Nanobody variants against an AtuA-like ferredoxin-fold protein

The target is a bacterial AtuA-like ferredoxin-fold domain-containing protein.

Target sequence: MSDRVNVRLVDVAHARSGDKGDTANVGVIALRPEWYDLLARELTVERVAGHFRGMIDGPVERFELPNLNALNFLLHGALDGGGTLSLKTDAQGKVYSTALLRMVLHVPADEAERLGLPAAGAA

Starting nanobody, with each chain numbered sequentially as shown: QLQLVESGGGLVQAGGSLRLSCTASGSYKHIGWFRQGPGKEREFVAYIKLDKGKIYYADSVKGRFTISRDNAKNTLYLQMNSLKSEDTAVYYCAASNGPNINENIVWGKGTRVTVSS

Predicted structure:
Amino acid sequence: MSDRVNVRLVDVAHARSGDKGDTANVGVIALRPEWYDLLARELTVERVAGHFRGMIDGPVERFELPNLNALNFLLHGALDGGGTLSLKTDAQGKVYSTALLRMVLHVPADEAERLGLPAAGAA
Amino acid sequence: QLQLVESGGGLVQAGGSLRLSCTASGSYKHIGWFRQGPGKEREFVAYIKLDKGKIYYADSVKGRFTISRDNAKNTLYLQMNSLKSEDTAVYYCAASNGPNINENIVWGKGTRVTVSS
Repeated sequence: MSDRVNVRLVDVAHARSGDKGDTANVGVIALRPEWYDLLARELTVERVAGHFRGMIDGPVERFELPNLNALNFLLHGALDGGGTLSLKTDAQGKVYSTALLRMVLHVPADEAERLGLPAAGAA
Repeated sequence: QLQLVESGGGLVQAGGSLRLSCTASGSYKHIGWFRQGPGKEREFVAYIKLDKGKIYYADSVKGRFTISRDNAKNTLYLQMNSLKSEDTAVYYCAASNGPNINENIVWGKGTRVTVSS
């Protein structure tokens, strides 16, 4: 009864990212308003930090923008904060949203059905 | 076993200053300050990555708060200047031996800061 299904974040949210020095910001907006609460529950600071393990040095901050069905993340100490990769830093500002959207959410099957979530293929 | 004890909280008028202390027992790789305002989620304030001494501040406190450490006493400090009512919160010391401050966190019990107008 409480089986879980995989839901790809890219199928339920849009994301954009940018750079502010050593900090990357990633905005995440639910593709449907009724999916926002799921995103707010699943995209915790700890889970996002774990997803970016090895890429960020510092704290992850999260800001809720419920009026926009959105979450904003600040990723402090993005991995290329060293000077030798400066050209790569410009490109990496856009990479963080693509990397975040690769997250897979493991959602109870009854909740996924109730919300009409697009299930991913085999896990 | 890593334990953290905060002190220095209290009542202060807007524009005033306070200095918080956190004494740690045990080892860690990451240590910092977080806070939780009334009805809000806990949020990042300031953080030191010990291997290179890099310091990060939340945008809301930059230029007003200063984090520092006394290695001999294993004590972390947060100097809070130009306090605003928005700074009212329970302040927590937090440390981690994990890959970053966000994982495997040990929390202190917190110290209350109230900023009155």

All structures and effects described here come from computation, and none has been measured in an experiment.

What does the substitution N102T do to the starting nanobody?

Result: It is predicted to destabilize the complex. Binder N102 rests against target V45, A49, P59 and V60 and hydrogen-bonds to the backbone of G58 and V60. The shorter, branched threonine may be unable to reproduce this, but the variant cannot be placed reliably.

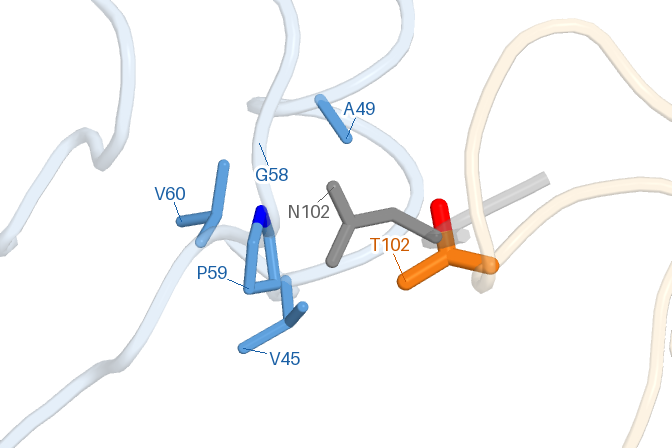
N102T near target V45, A49, G58, P59 and V60, with the old side chain gray, the new one orange and target residues blue. The close-ups each come from a single predicted structure, whose polar contacts are dashed; only those that persist from model to model count as bonds in the text.

How does the binder respond to Y56D?

Result: Strong destabilization is predicted. Binder Y56 lies against target P59, H76 and G77, and with aspartate the binding geometry becomes uncertain. A small charged group probably covers this patch poorly.

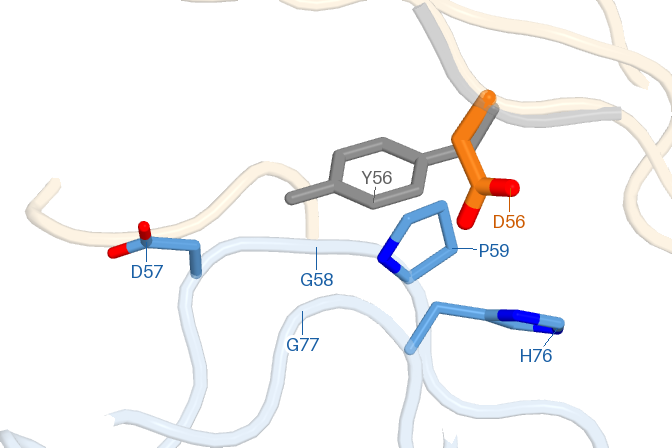
Y56D laid onto the earlier design's pose, near target P59, H76 and G77.

What happens when I101V shortens a binder side chain?

Result: Predicted stability is about the same. Isoleucine touches target P59, and valine touches both G58 and P59, so the smaller hydrophobic residue seems sufficient. The starting design remains the current lead.

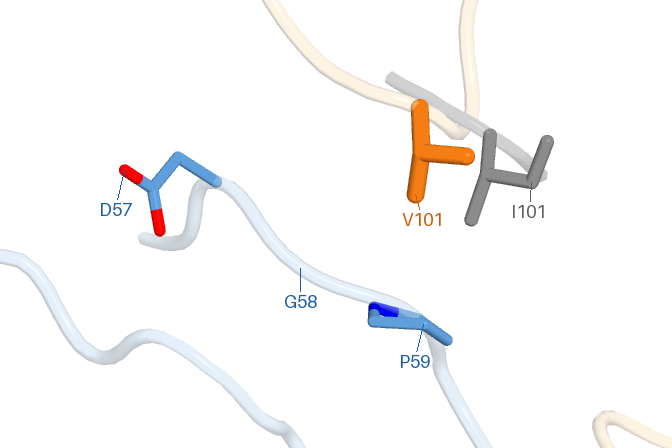
I101V beside target D57, G58 and P59.

What comes of pairing K54R with N102R?

Result: The pair is predicted to be roughly neutral and is not kept. Binder R102 retains only the contact with target A49, and binder P99 leaves target R53. Meanwhile, the previously unengaged position 54 forms a salt bridge with target D22, which binder Y56 also touches and hydrogen-bonds to. These gains may offset the losses.

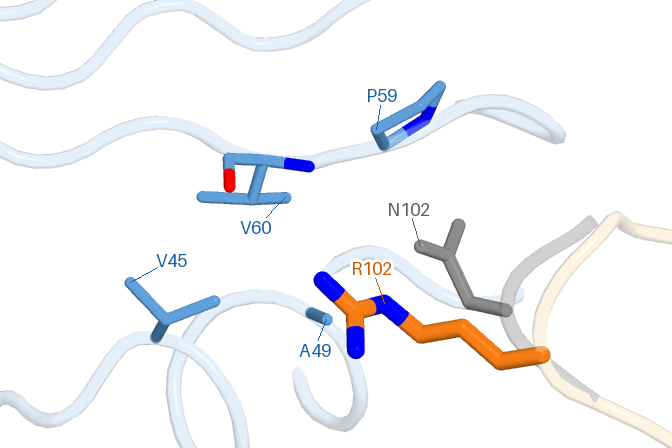
N102R near target V45, A49, P59 and V60, with the old binder laid onto the new pose.

Does I105P in the binder make a difference?

Result: It is predicted to stabilize the complex, and this variant becomes the current lead. Neither residue touches the target consistently, so contacts do not explain the gain. Proline might restrain the neighbouring binding loop.

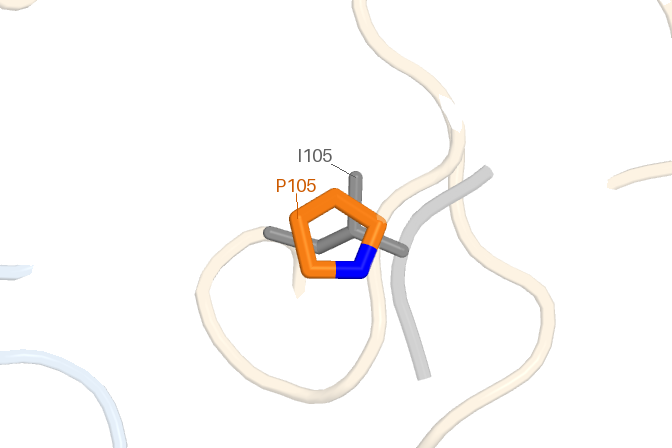
I105P, with no target residue close enough to draw.

How does L50V compare with the current lead?

Result: Computed stability hardly moves, and leucine stays. Neither side chain has a lasting target contact. Elsewhere, binder Y56 gains a hydrogen bond to target D57, while binder K54 loses a salt bridge that it makes with target D22 in the current lead.

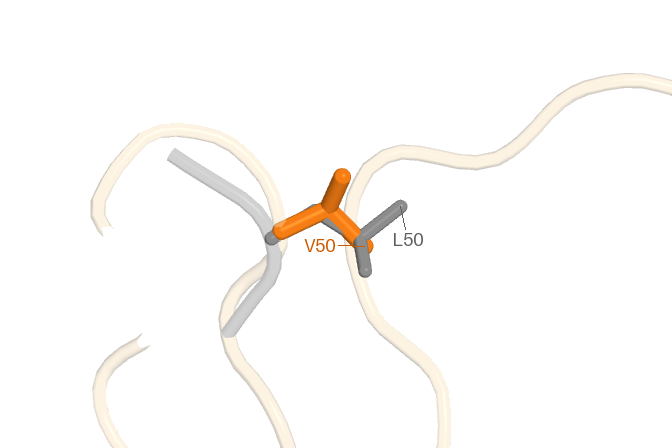
L50V, with no target residue near enough to show.

What if the binder takes Y47I and Y56K together?

Result: The complex is predicted to be greatly destabilized. Both tyrosines lie against target G58 and P59, with Y56 also reaching target H76 and G77, and the variant has no dependable placement. Losing this broad ring surface is a plausible cause, though the two effects cannot be separated.

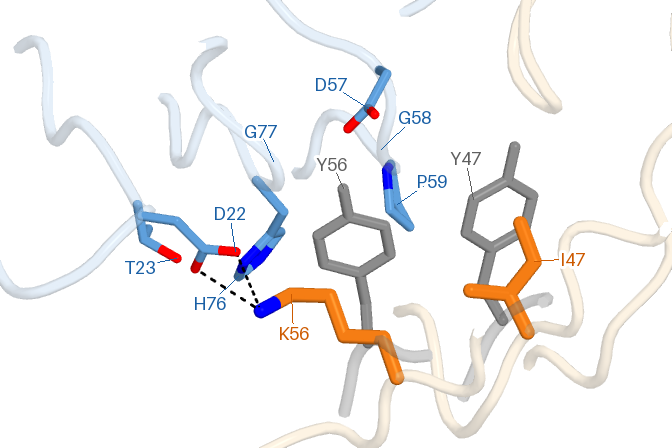
Y47I and Y56K near target D22, D57, G58, P59, H76 and G77.

What is the effect of exchanging one positive residue for another with K49R?

Result: The prediction is a more stable complex, so K49R joins I105P in the current lead. Binder K49 touches target D57 and forms a salt bridge with it, whereas arginine touches it and hydrogen-bonds to its backbone. Binder K54 also switches its salt bridge from target D22 to D57. Arginine's longer reach may offer more ways to engage this acidic loop residue.

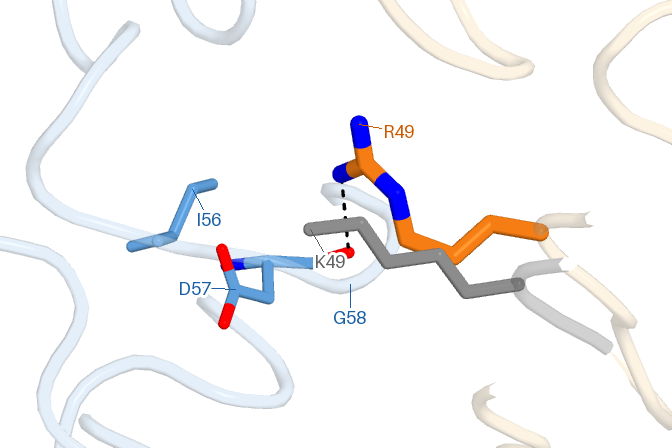
K49R beside target I56, D57 and G58.

How does N100D affect the design?

Result: It is predicted to destabilize the complex sharply. Either binder residue only grazes target A49, while binder F34 gains contact with target P59 and binder Y56 loses target G58. These shifts hardly explain so large an effect, and the added negative charge may be responsible.

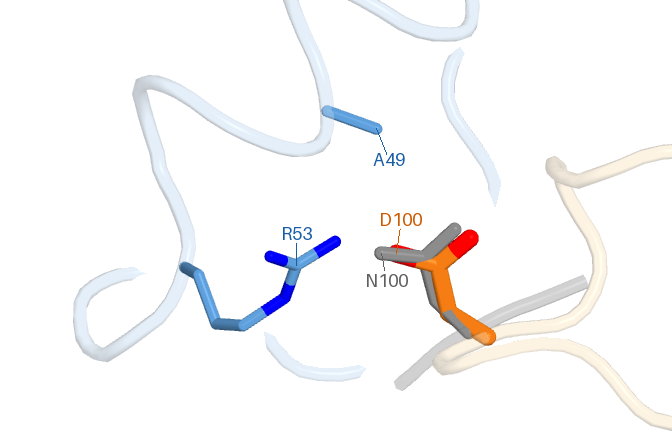
N100D near target A49 and R53.

What follows from combining R49K with K52Y?

Result: A large loss of stability is predicted. Binder position 49 returns to a salt bridge with target D57, giving up its packing and backbone hydrogen bond. Binder K52 touches and pairs with the same aspartate, but tyrosine holds no steady contact, and binder K54 loses its bridge there too. Reduced support around target D57 is a likely reason.

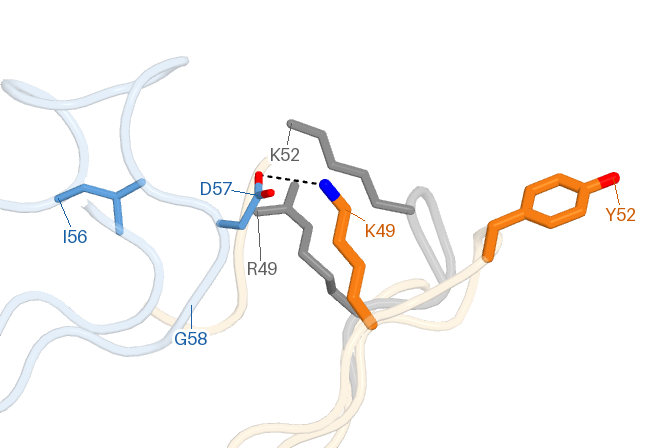
R49K and K52Y near target I56, D57 and G58.

How does a variant with Y47W and P99N fare?

Result: Together they are predicted to destabilize the complex severely. In the current lead, binder Y47 covers target G58 and P59, and binder P99 meets target R53. The variant's position is too uncertain to read contacts from. Tryptophan's bulk, a looser loop without proline, or both could be the cause.

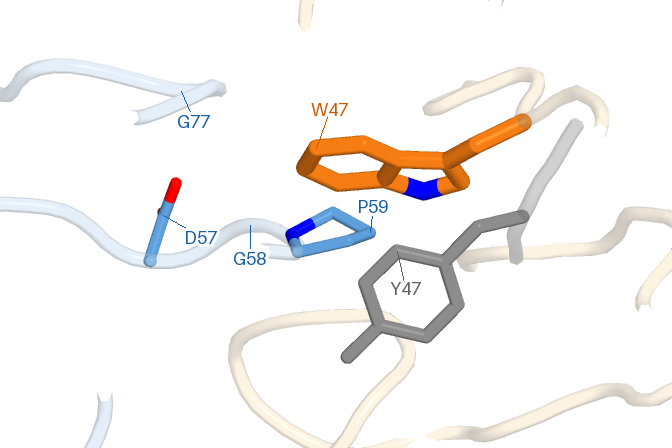
Y47W near target D57, G58, P59 and G77.

What does the binder substitution I55T do?

Result: Stabilization is predicted, and the current lead takes it on. Neither residue engages the target steadily, so the effect is probably indirect. Next door, binder K54 moves its salt bridge from target D57 to D22, and binder Y56 gains contact with target H76. A close approach of like charges, binder E43 and target E61, also disappears.

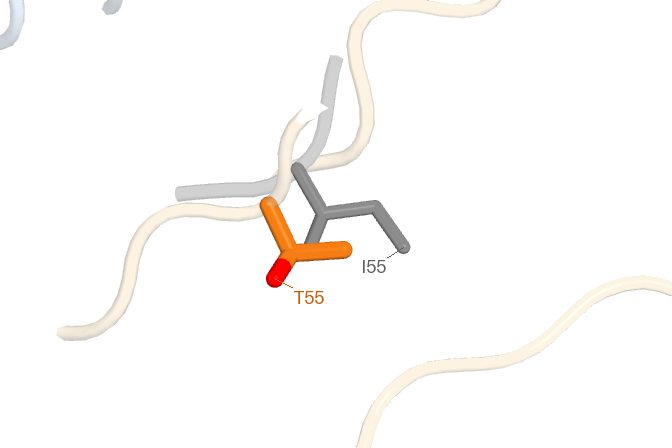
I55T, with no target residue within drawing range.

What happens when Y56L replaces a ring with an aliphatic chain?

Result: The complex is predicted to be about as stable, and tyrosine stays. Where binder Y56 presses on target P59, H76 and G77, leucine only brushes these and target D57 and G58. Binder F34, F44 and K54 gain contacts with target P59, E61 and D57, respectively, while binder K54 loses target D22 and binder N102 loses target P59. Set beside the aspartate and lysine variants, this suggests that an uncharged, hydrophobic side chain matters more than the ring.

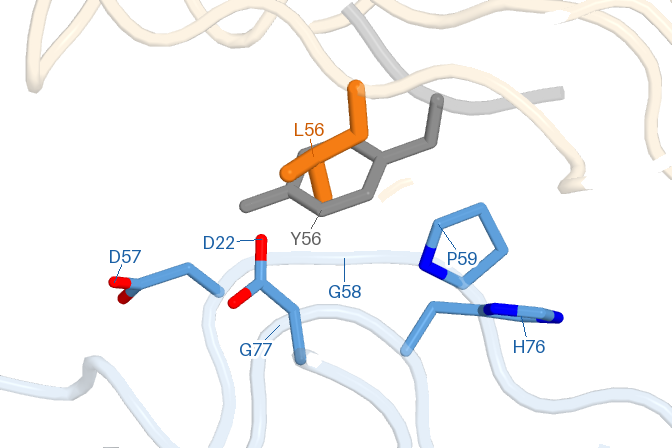
Y56L among target D22, D57, G58, P59, H76 and G77.

What do R49L and E103K do in combination?

Result: They are predicted to leave the complex much less stable. Binder L49 still touches target D57 but cannot form the salt bridge that R49 now makes. Binder E103 touches target A49 and pairs with target R53, while lysine does neither. New contacts from binder K54 and Y56 to target D22 apparently cannot make up for the lost charge pairs.

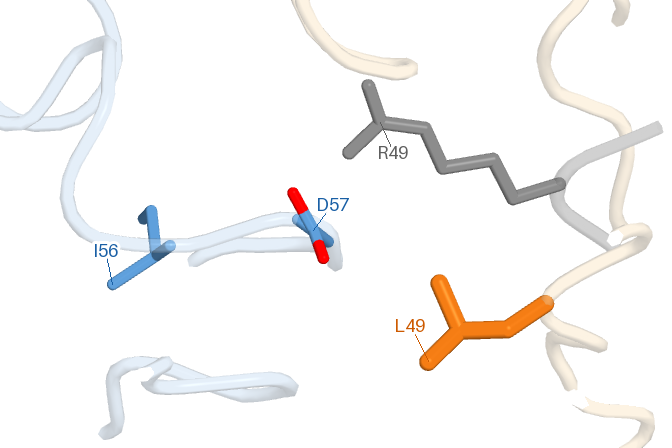
R49L beside target I56 and D57.

How does the design respond to K54A with N97R?

Result: The pair is predicted to stabilize the complex, and both enter the current lead. Alanine gives up binder K54's salt bridge to target D22, and position 97 has no steady target contact before or after. Binder Y56 now touches and hydrogen-bonds to target D22, and binder H30 settles against target D57 as binder R49 loses its packing there. The gain may lie in this rearrangement, but neither substitution can be credited alone.

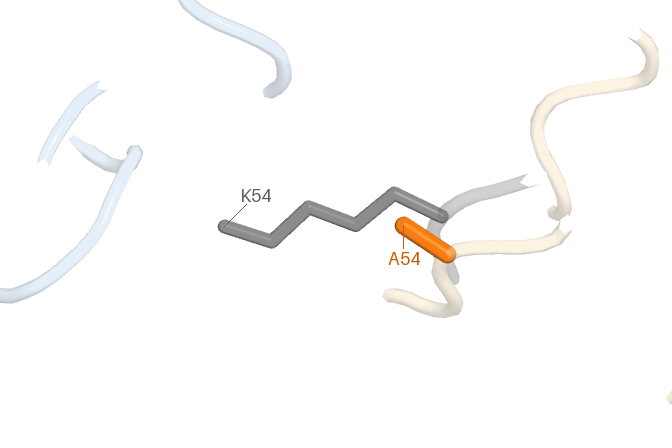
K54A with the old binder laid onto the new pose and no target residue close enough to draw.

What does a larger side chain bring in N102Y?

Result: It is predicted to destabilize the complex. Tyrosine keeps the contacts with target V45, A49 and P59 and the backbone hydrogen bond to V60, and it adds E46. However, it loses the bond to target G58 and the packing against V60. Binder I101 also leaves target G58 and P59, and binder F44 leaves target H76, suggesting that the ring disturbs the surrounding fit.

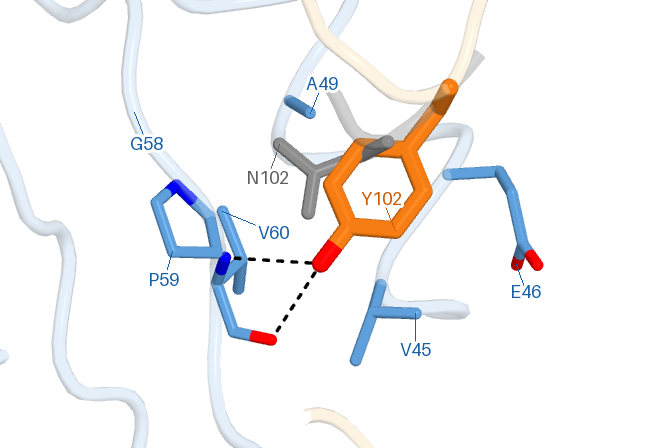
N102Y near target V45, E46, A49, G58, P59 and V60.

Which design ranks highest overall?

It is the variant carrying K49R, K54A, I55T, N97R and I105P. Its interface is modelled with confidence, and its complex is predicted to be far more stable than the starting one.

Its sequence: QLQLVESGGGLVQAGGSLRLSCTASGSYKHIGWFRQGPGKEREFVAYIRLDKGATYYADSVKGRFTISRDNAKNTLYLQMNSLKSEDTAVYYCAASRGPNINENPVWGKGTRVTVSS

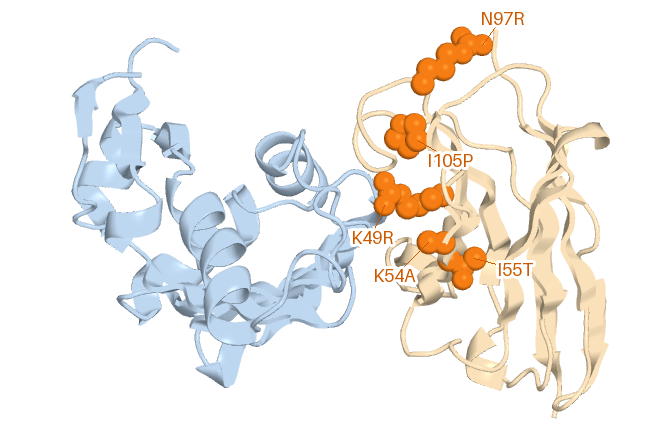
The whole final complex, with the target pale blue, the binder pale orange and side chains that differ from the start as orange spheres.

What does this target want from a binder?

The predictions favor uncharged cover over target G58, P59, H76 and G77, supplied by binder F44, Y47, Y56 and I101. Valine is tolerated at 101 and leucine at 56. At binder 102 they favor asparagine, which hydrogen-bonds to the target's strand backbone, over threonine or tyrosine. Arginine there, tried only alongside K54R, is about neutral.

Around this patch they favor complementary charges, with binder R49 facing target D57 and binder E103 facing target R53. Binder P105, T55 and the pair A54 and R97 are also favored, despite having no steady target contact.

They disfavor aspartate at binder 56 or 100, as well as the combinations Y47I with Y56K, Y47W with P99N, R49K with K52Y, and R49L with E103K.